User: How does a binder grip a site where exposed hydrophobic side chains lie among charges of both signs? The target is a DUF6894 domain-containing protein from Hyphomicrobiales, and the binder is a nanobody.

Target sequence: MPRYFVDTDDGTTSVVDREGFEFADPGAARNAAIRALRDMAADSLPDGTSRTFRVAVRANARTLLYSATLIFEGHWEKGLPGAGN

Starting nanobody: QVQLVESGGSLVQPGGSLRLSCAASGRTKKLKDVGWFRQAPGKEREFVAAINLSLGAANYADSAKGRFTLSRDNTKNTVYLQMNSLKPDDTAVYYCAARTRPGTYYSESDFDYWGQGTQVTVSS

Co-folded model of the target and the binder:
Amino acid sequence: MPRYFVDTDDGTTSVVDREGFEFADPGAARNAAIRALRDMAADSLPDGTSRTFRVAVRANARTLLYSATLIFEGHWEKGLPGAGN
Amino acid sequence: QVQLVESGGSLVQPGGSLRLSCAASGRTKKLKDVGWFRQAPGKEREFVAAINLSLGAANYADSAKGRFTLSRDNTKNTVYLQMNSLKPDDTAVYYCAARTRPGTYYSESDFDYWGQGTQVTVSS
Repeated sequence: MPRYFVDTDDGTTSVVDREGFEFADPGAARNAAIRALRDMAADSLPDGTSRTFRVAVRANARTLLYSATLIFEGHWEKGLPGAGN
Repeated sequence: QVQLVESGGSLVQPGGSLRLSCAASGRTKKLKDVGWFRQAPGKEREFVAAINLSLGAANYADSAKGRFTLSRDNTKNTVYLQMNSLKPDDTAVYYCAARTRPGTYYSESDFDYWGQGTQVTVSS
């Protein structure tokens, strides 16, 4: 099976995949990366602050096949104290 | 916090097959990687295979490639190691191990939780 590299960034920690994983095709690698994106968000979002999550699927060190970004932005309404902190 | 329980270890003939299971319980939603290590008598514990639970994809030590397949069930609470074409050199206690951070290294010091082990013996 072909080997693909899935990089992740949960907004505080970036992980570059140096070993890669075998997937049947690039679509399978993309679907796995999207599942990882969802899992990162579920792990990190409870505090309500702005956060950006990223995944990337590479065929090798220099060839990007797919990327996805999930952005959360939250703010208090009506000028509550501390809402922009 | 997390308990790991291995099962499926047995005596098999060379060339045979065996399927090991690792059931995780407790706070399993934190787990990111689950893997297998093994220790033969008089040897250090060595990496066999690990699966990234979110990706559903596995990496293997050279000694396992082409013969062993690591997979997980739909709940991610059970991981399976299918071992084919077993050799006497595969005789060992097999340990399930898990960690809460994904990584690119598979040393035993990188894993946080450990099972008690299940014996696999390959002999005629």

Expert: It has to cover the greasy surface while giving nearby charges polar partners. Here the binder's CDR2 lies between the target's loop residues F21 and F23 and a helical face bearing R35 and D39. Numbering is sequential along each chain, not by an antibody scheme. Every structure and effect on binding here is computed, not measured.

User: Binder P102, in CDR3, has no steady target contact. Does P102->F improve affinity?

Expert: No, predicted affinity drops, so the starting design remains the reference, the best so far. The variant cannot be placed reliably, leaving the cause unclear.

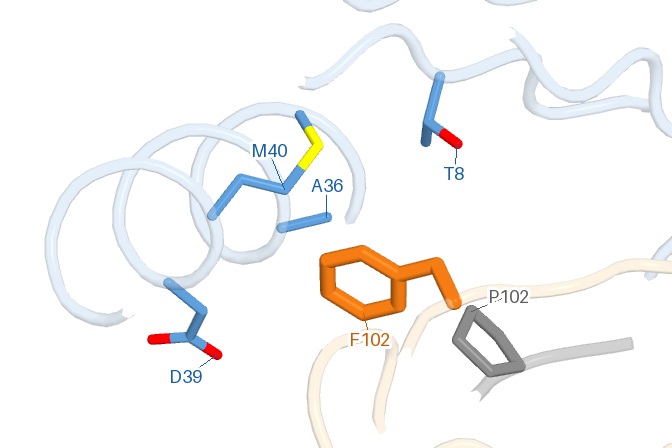
P102->F with target T8, A36, D39 and M40, the old side chain in gray, the new in orange and target residues in blue. Only one of the repeated predictions is pictured each time, with dashes for its possible hydrogen bonds; the discussion ignores those that don't recur across predictions.

User: Binder A57, in CDR2, rests against target F21 and F23. With A57->L, would binding suffer?

Expert: Yes, it is predicted to suffer. No dependable pose emerges, but leucine may be too bulky beside those rings.

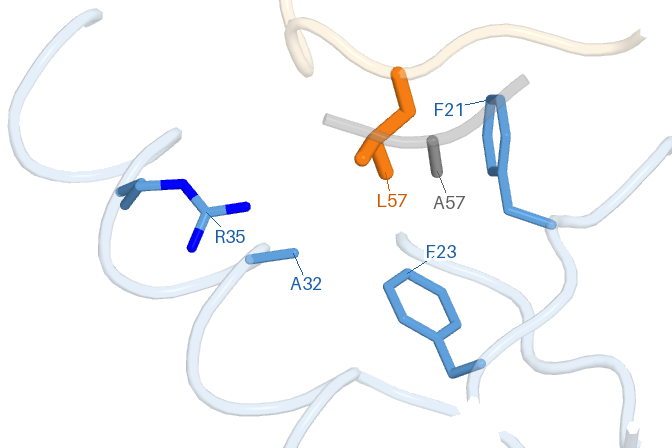
A57->L with target F21, F23, A32 and R35.

User: Binder G56, also in CDR2, has no consistent partner. Does G56->E damage the interface?

Expert: No, modelled binding benefits greatly, and this becomes the reference. E56 lies against target R35 and forms a salt bridge with it. Pairing with that positive charge on the helix likely explains the gain.

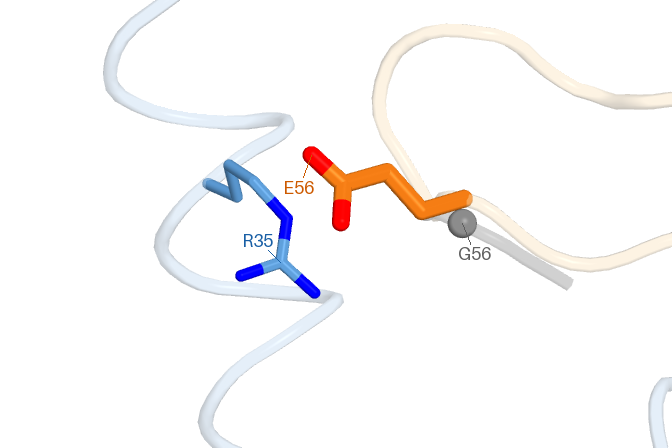
G56->E with target R35.

User: Binder S54, in CDR2, touches target A36 and D39, hydrogen-bonds to D39, and has a backbone hydrogen bond with R35. Is S54->A worth it?

Expert: Probably not; binding is predicted to fall sharply. A54 keeps only the contact with A36. Alanine lacks the hydroxyl, which probably anchors this loop to the D39 carboxylate.

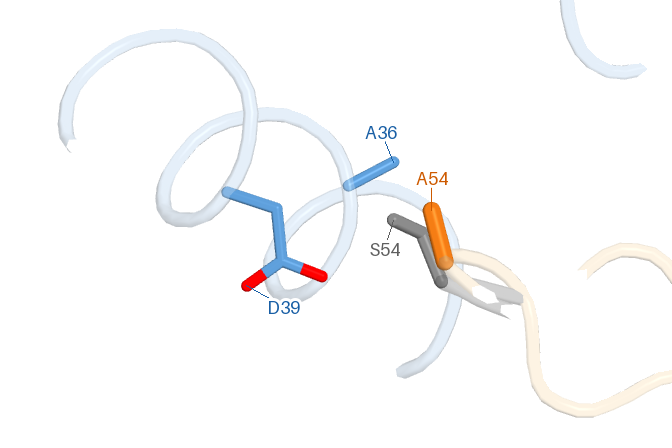
S54->A with target A36 and D39.

User: This step pairs S54->A, at that D39 contact, with R99->K, at a CDR3 position lacking a steady partner. Does affinity improve?

Expert: No, predicted affinity drops steeply. A54 again touches only target A36. Binder T104 shifts from target R18 to E19 and F21, and binder Y106 leaves E19. The missing hydroxyl could account for the drop alone.

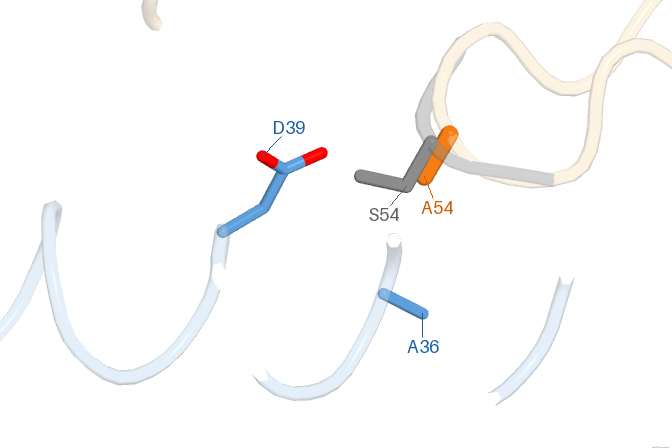
S54->A, from the pair with R99->K, beside target A36 and D39.

User: Binder N52, in CDR2, leans on target F21. Would binding suffer with N52->Y?

Expert: Yes, it is expected to suffer. Y52 still meets F21, so the contacts do not explain the loss.

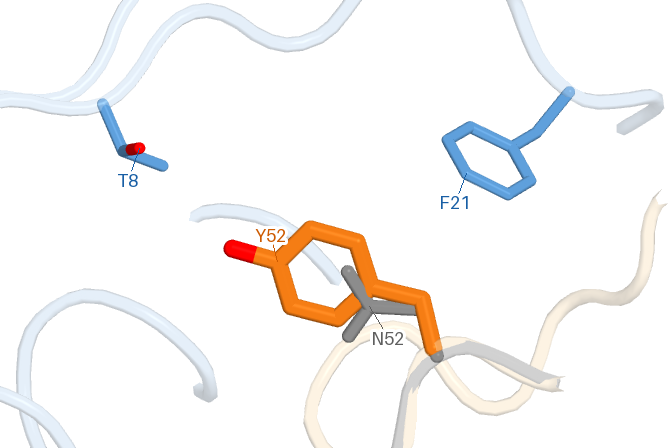
N52->Y with target T8 and F21.

User: Do N52->T and S54->A together, at the contacts with target F21 and D39, damage the interface?

Expert: Yes, predicted binding suffers badly. The variant has no trustworthy pose. S54->A is already costly alone, so this step cannot reveal the threonine's share.

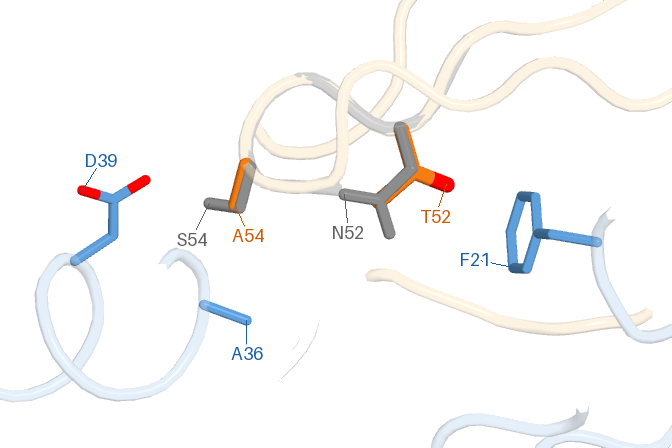
N52->T and S54->A laid onto the reference pose, with target F21, A36 and D39.

User: Binder E56 pairs with target R35, while P102 now grazes target V15. Are E56->D and P102->F worth making together?

Expert: Probably not; binding is predicted to fall. D56 only brushes R35, without the salt bridge, F102 skims target T8 and V15, and binder T104 leaves target R18. Aspartate may be too short, although P102->F was also unfavorable alone.

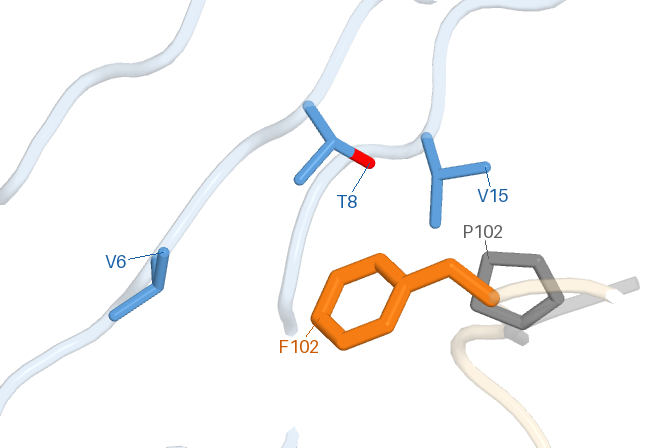
P102->F with target V6, T8 and V15.

User: Binder K30, in CDR1, hydrogen-bonds to the backbone of target D43, and R101, in CDR3, has no stable contact. Do K30->S and R101->G improve affinity?

Expert: Yes, predicted affinity improves, and both join G56->E in the reference. Neither new residue holds a target contact, and binder T104 loses target R18, so the contacts offer no explanation. Shedding positive charge or changing loop flexibility might help, but neither edit can be credited separately.

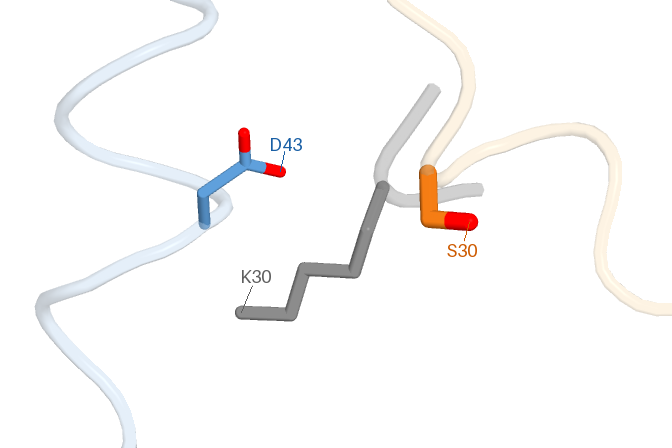
K30->S with target D43.

User: Binder K29, in CDR1, has no regular partner, while S54 still bonds to target D39. Would binding suffer with K29->S plus S54->A?

Expert: Yes, modelled binding suffers heavily. S29 finds no partner either, and A54 retains only target A36. Removing another lysine apparently cannot offset the lost hydrogen bonds.

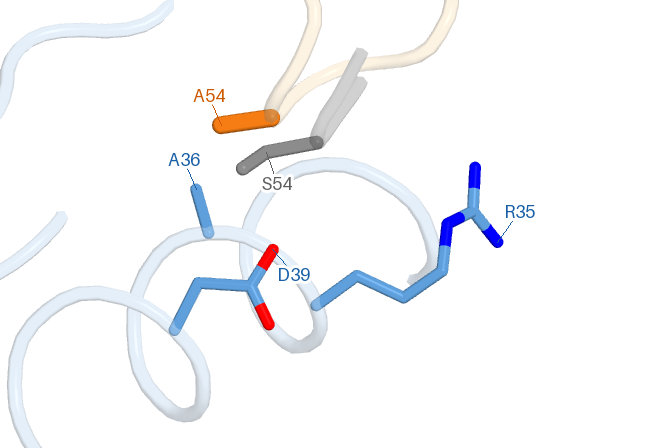
S54->A with target R35, A36 and D39.

User: In this reference, binder P102 sits against target T13 and V15. Does P102->F damage the interface here?

Expert: Yes, binding is expected to suffer. F102 keeps V15 but loses T13. Proline's compact, rigid ring may suit this loop better, which would also fit the earlier losses.

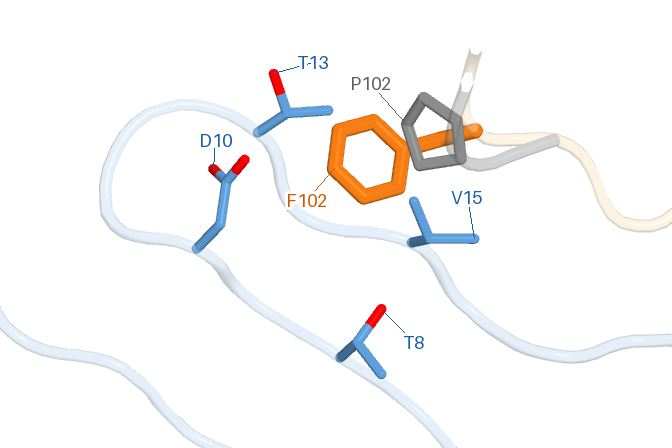
P102->F with target T8, D10, T13 and V15.

User: What about N52->T alone, where the binder's asparagine meets target F21? Worth it?

Expert: Probably not; a large fall in binding is predicted. The model settles on no reliable pose. Since both branched threonine and bulky tyrosine lose ground, asparagine's particular shape and amide may support CDR2's fit.

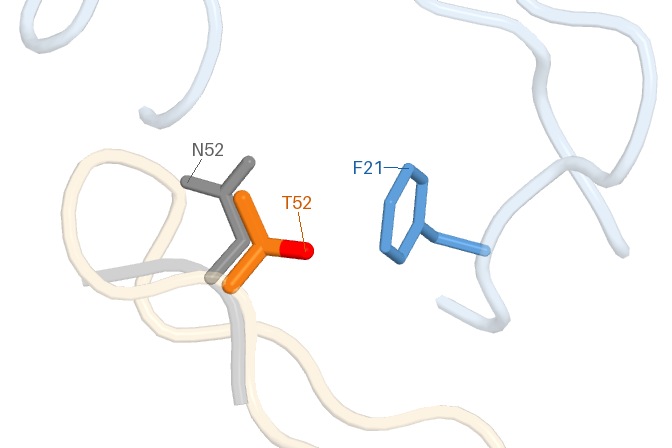
N52->T with target F21.

User: Binder S54 still bonds to target R35 and D39. Does S54->A alone improve affinity in this reference?

Expert: No, computed affinity drops sharply. A54 touches just target A36, and binder E56 no longer lies snugly against R35. The serine may therefore help position its neighbors too.

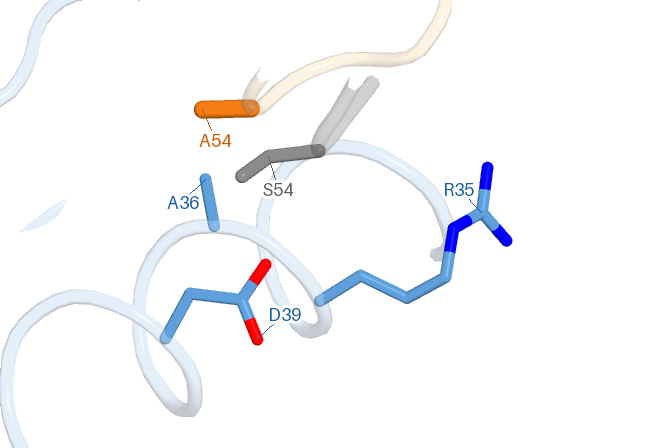
S54->A beside target R35, A36 and D39.

User: Binder N59, in CDR2, hydrogen-bonds to target R3 and the G20 backbone, and touches F21. Would binding suffer with N59->Y?

Expert: Yes, severely, by the prediction. Y59 trades those partners for contact and a hydrogen bond with target E19. Asparagine's small amide can both donate and accept hydrogen bonds, in a geometry tyrosine probably cannot match.

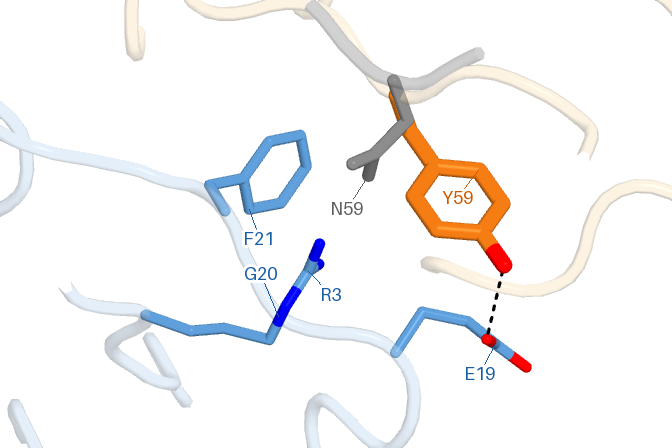
N59->Y with target R3, E19, G20 and F21.

User: Binder L55, in CDR2, nestles among target V6, F21 and A32, with a backbone hydrogen bond to R35. Does L55->E, with S54->P at the D39 contact, damage the interface?

Expert: Yes, predicted binding suffers greatly. Without a credible pose, the cause is only inferred: proline removes the hydroxyl and constrains the backbone, while glutamate brings charge to a hydrophobic patch. Either or both could be responsible.

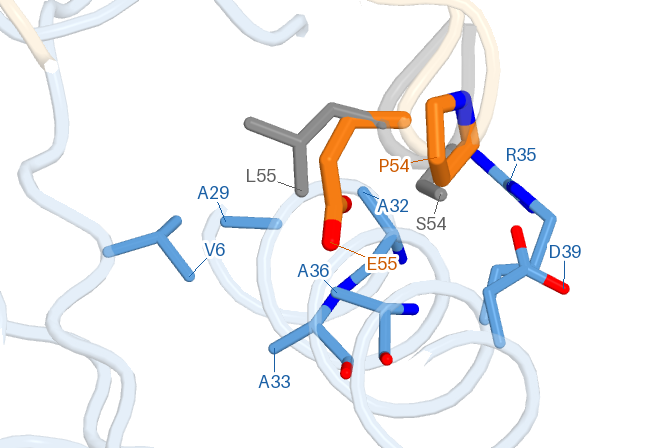
S54->P and L55->E laid onto the reference pose, with target V6, A32, R35, A36 and D39.

User: Binder S109, in CDR3, has no lasting contact. Is S109->E worth making along with S54->A, at the bond to target D39?

Expert: Probably not; binding is predicted to fall steeply. A54 keeps only target A36. Target E19 gains a salt bridge with binder R99 and hydrogen bonds with binder Y105 and Y106, yet these seemingly cannot replace the serine's bonds.

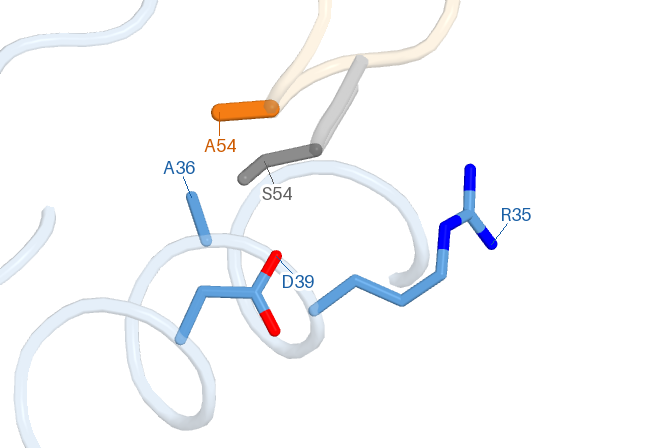
S54->A, from the pair with S109->E, beside target R35, A36 and D39.

User: Which design comes out best overall?

Expert: The one carrying G56->E, K30->S and R101->G. Its predicted binding is far better than the starting design's, with moderate confidence in the modelled interface.

Final nanobody: QVQLVESGGSLVQPGGSLRLSCAASGRTKSLKDVGWFRQAPGKEREFVAAINLSLEAANYADSAKGRFTLSRDNTKNTVYLQMNSLKPDDTAVYYCAARTGPGTYYSESDFDYWGQGTQVTVSS

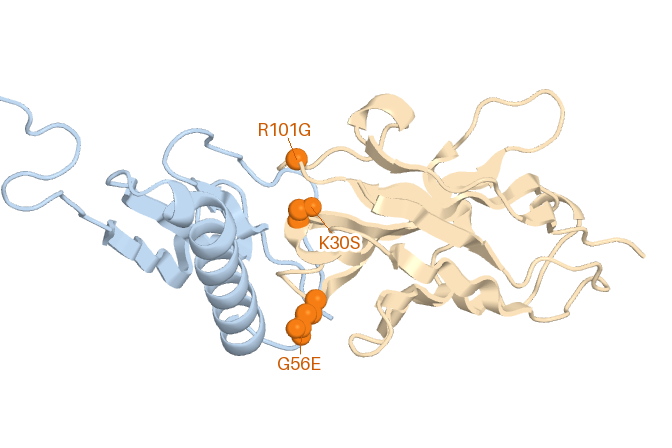
The whole final complex, with the target pale blue, the binder pale orange and side chains that differ from the start as orange spheres.

User: What does this target want from a binder?

Expert: The predictions favor an interface carried by CDR2. Facing the target's helix, they favor a serine hydroxyl at binder position 54 for D39 and a glutamate at 56 to reach R35. Around target F21, they favor asparagines at 52 and 59 and a small alanine at 57. Binder L55 supplies hydrophobic contact, though it is never edited alone.

At the edges, binder K32 pairs with target D43, and CDR3 lies along the target's loop from T13 to E19, with proline preferred over phenylalanine at 102. Binder S30 and G101 are favored as a pair.

The predictions argue against losing the hydroxyl at 54, putting threonine at 52, or adding bulk at 52, 57, 59 or 102. Less certainly, they also disfavor shortening the acid at 56 or placing a charge at 55.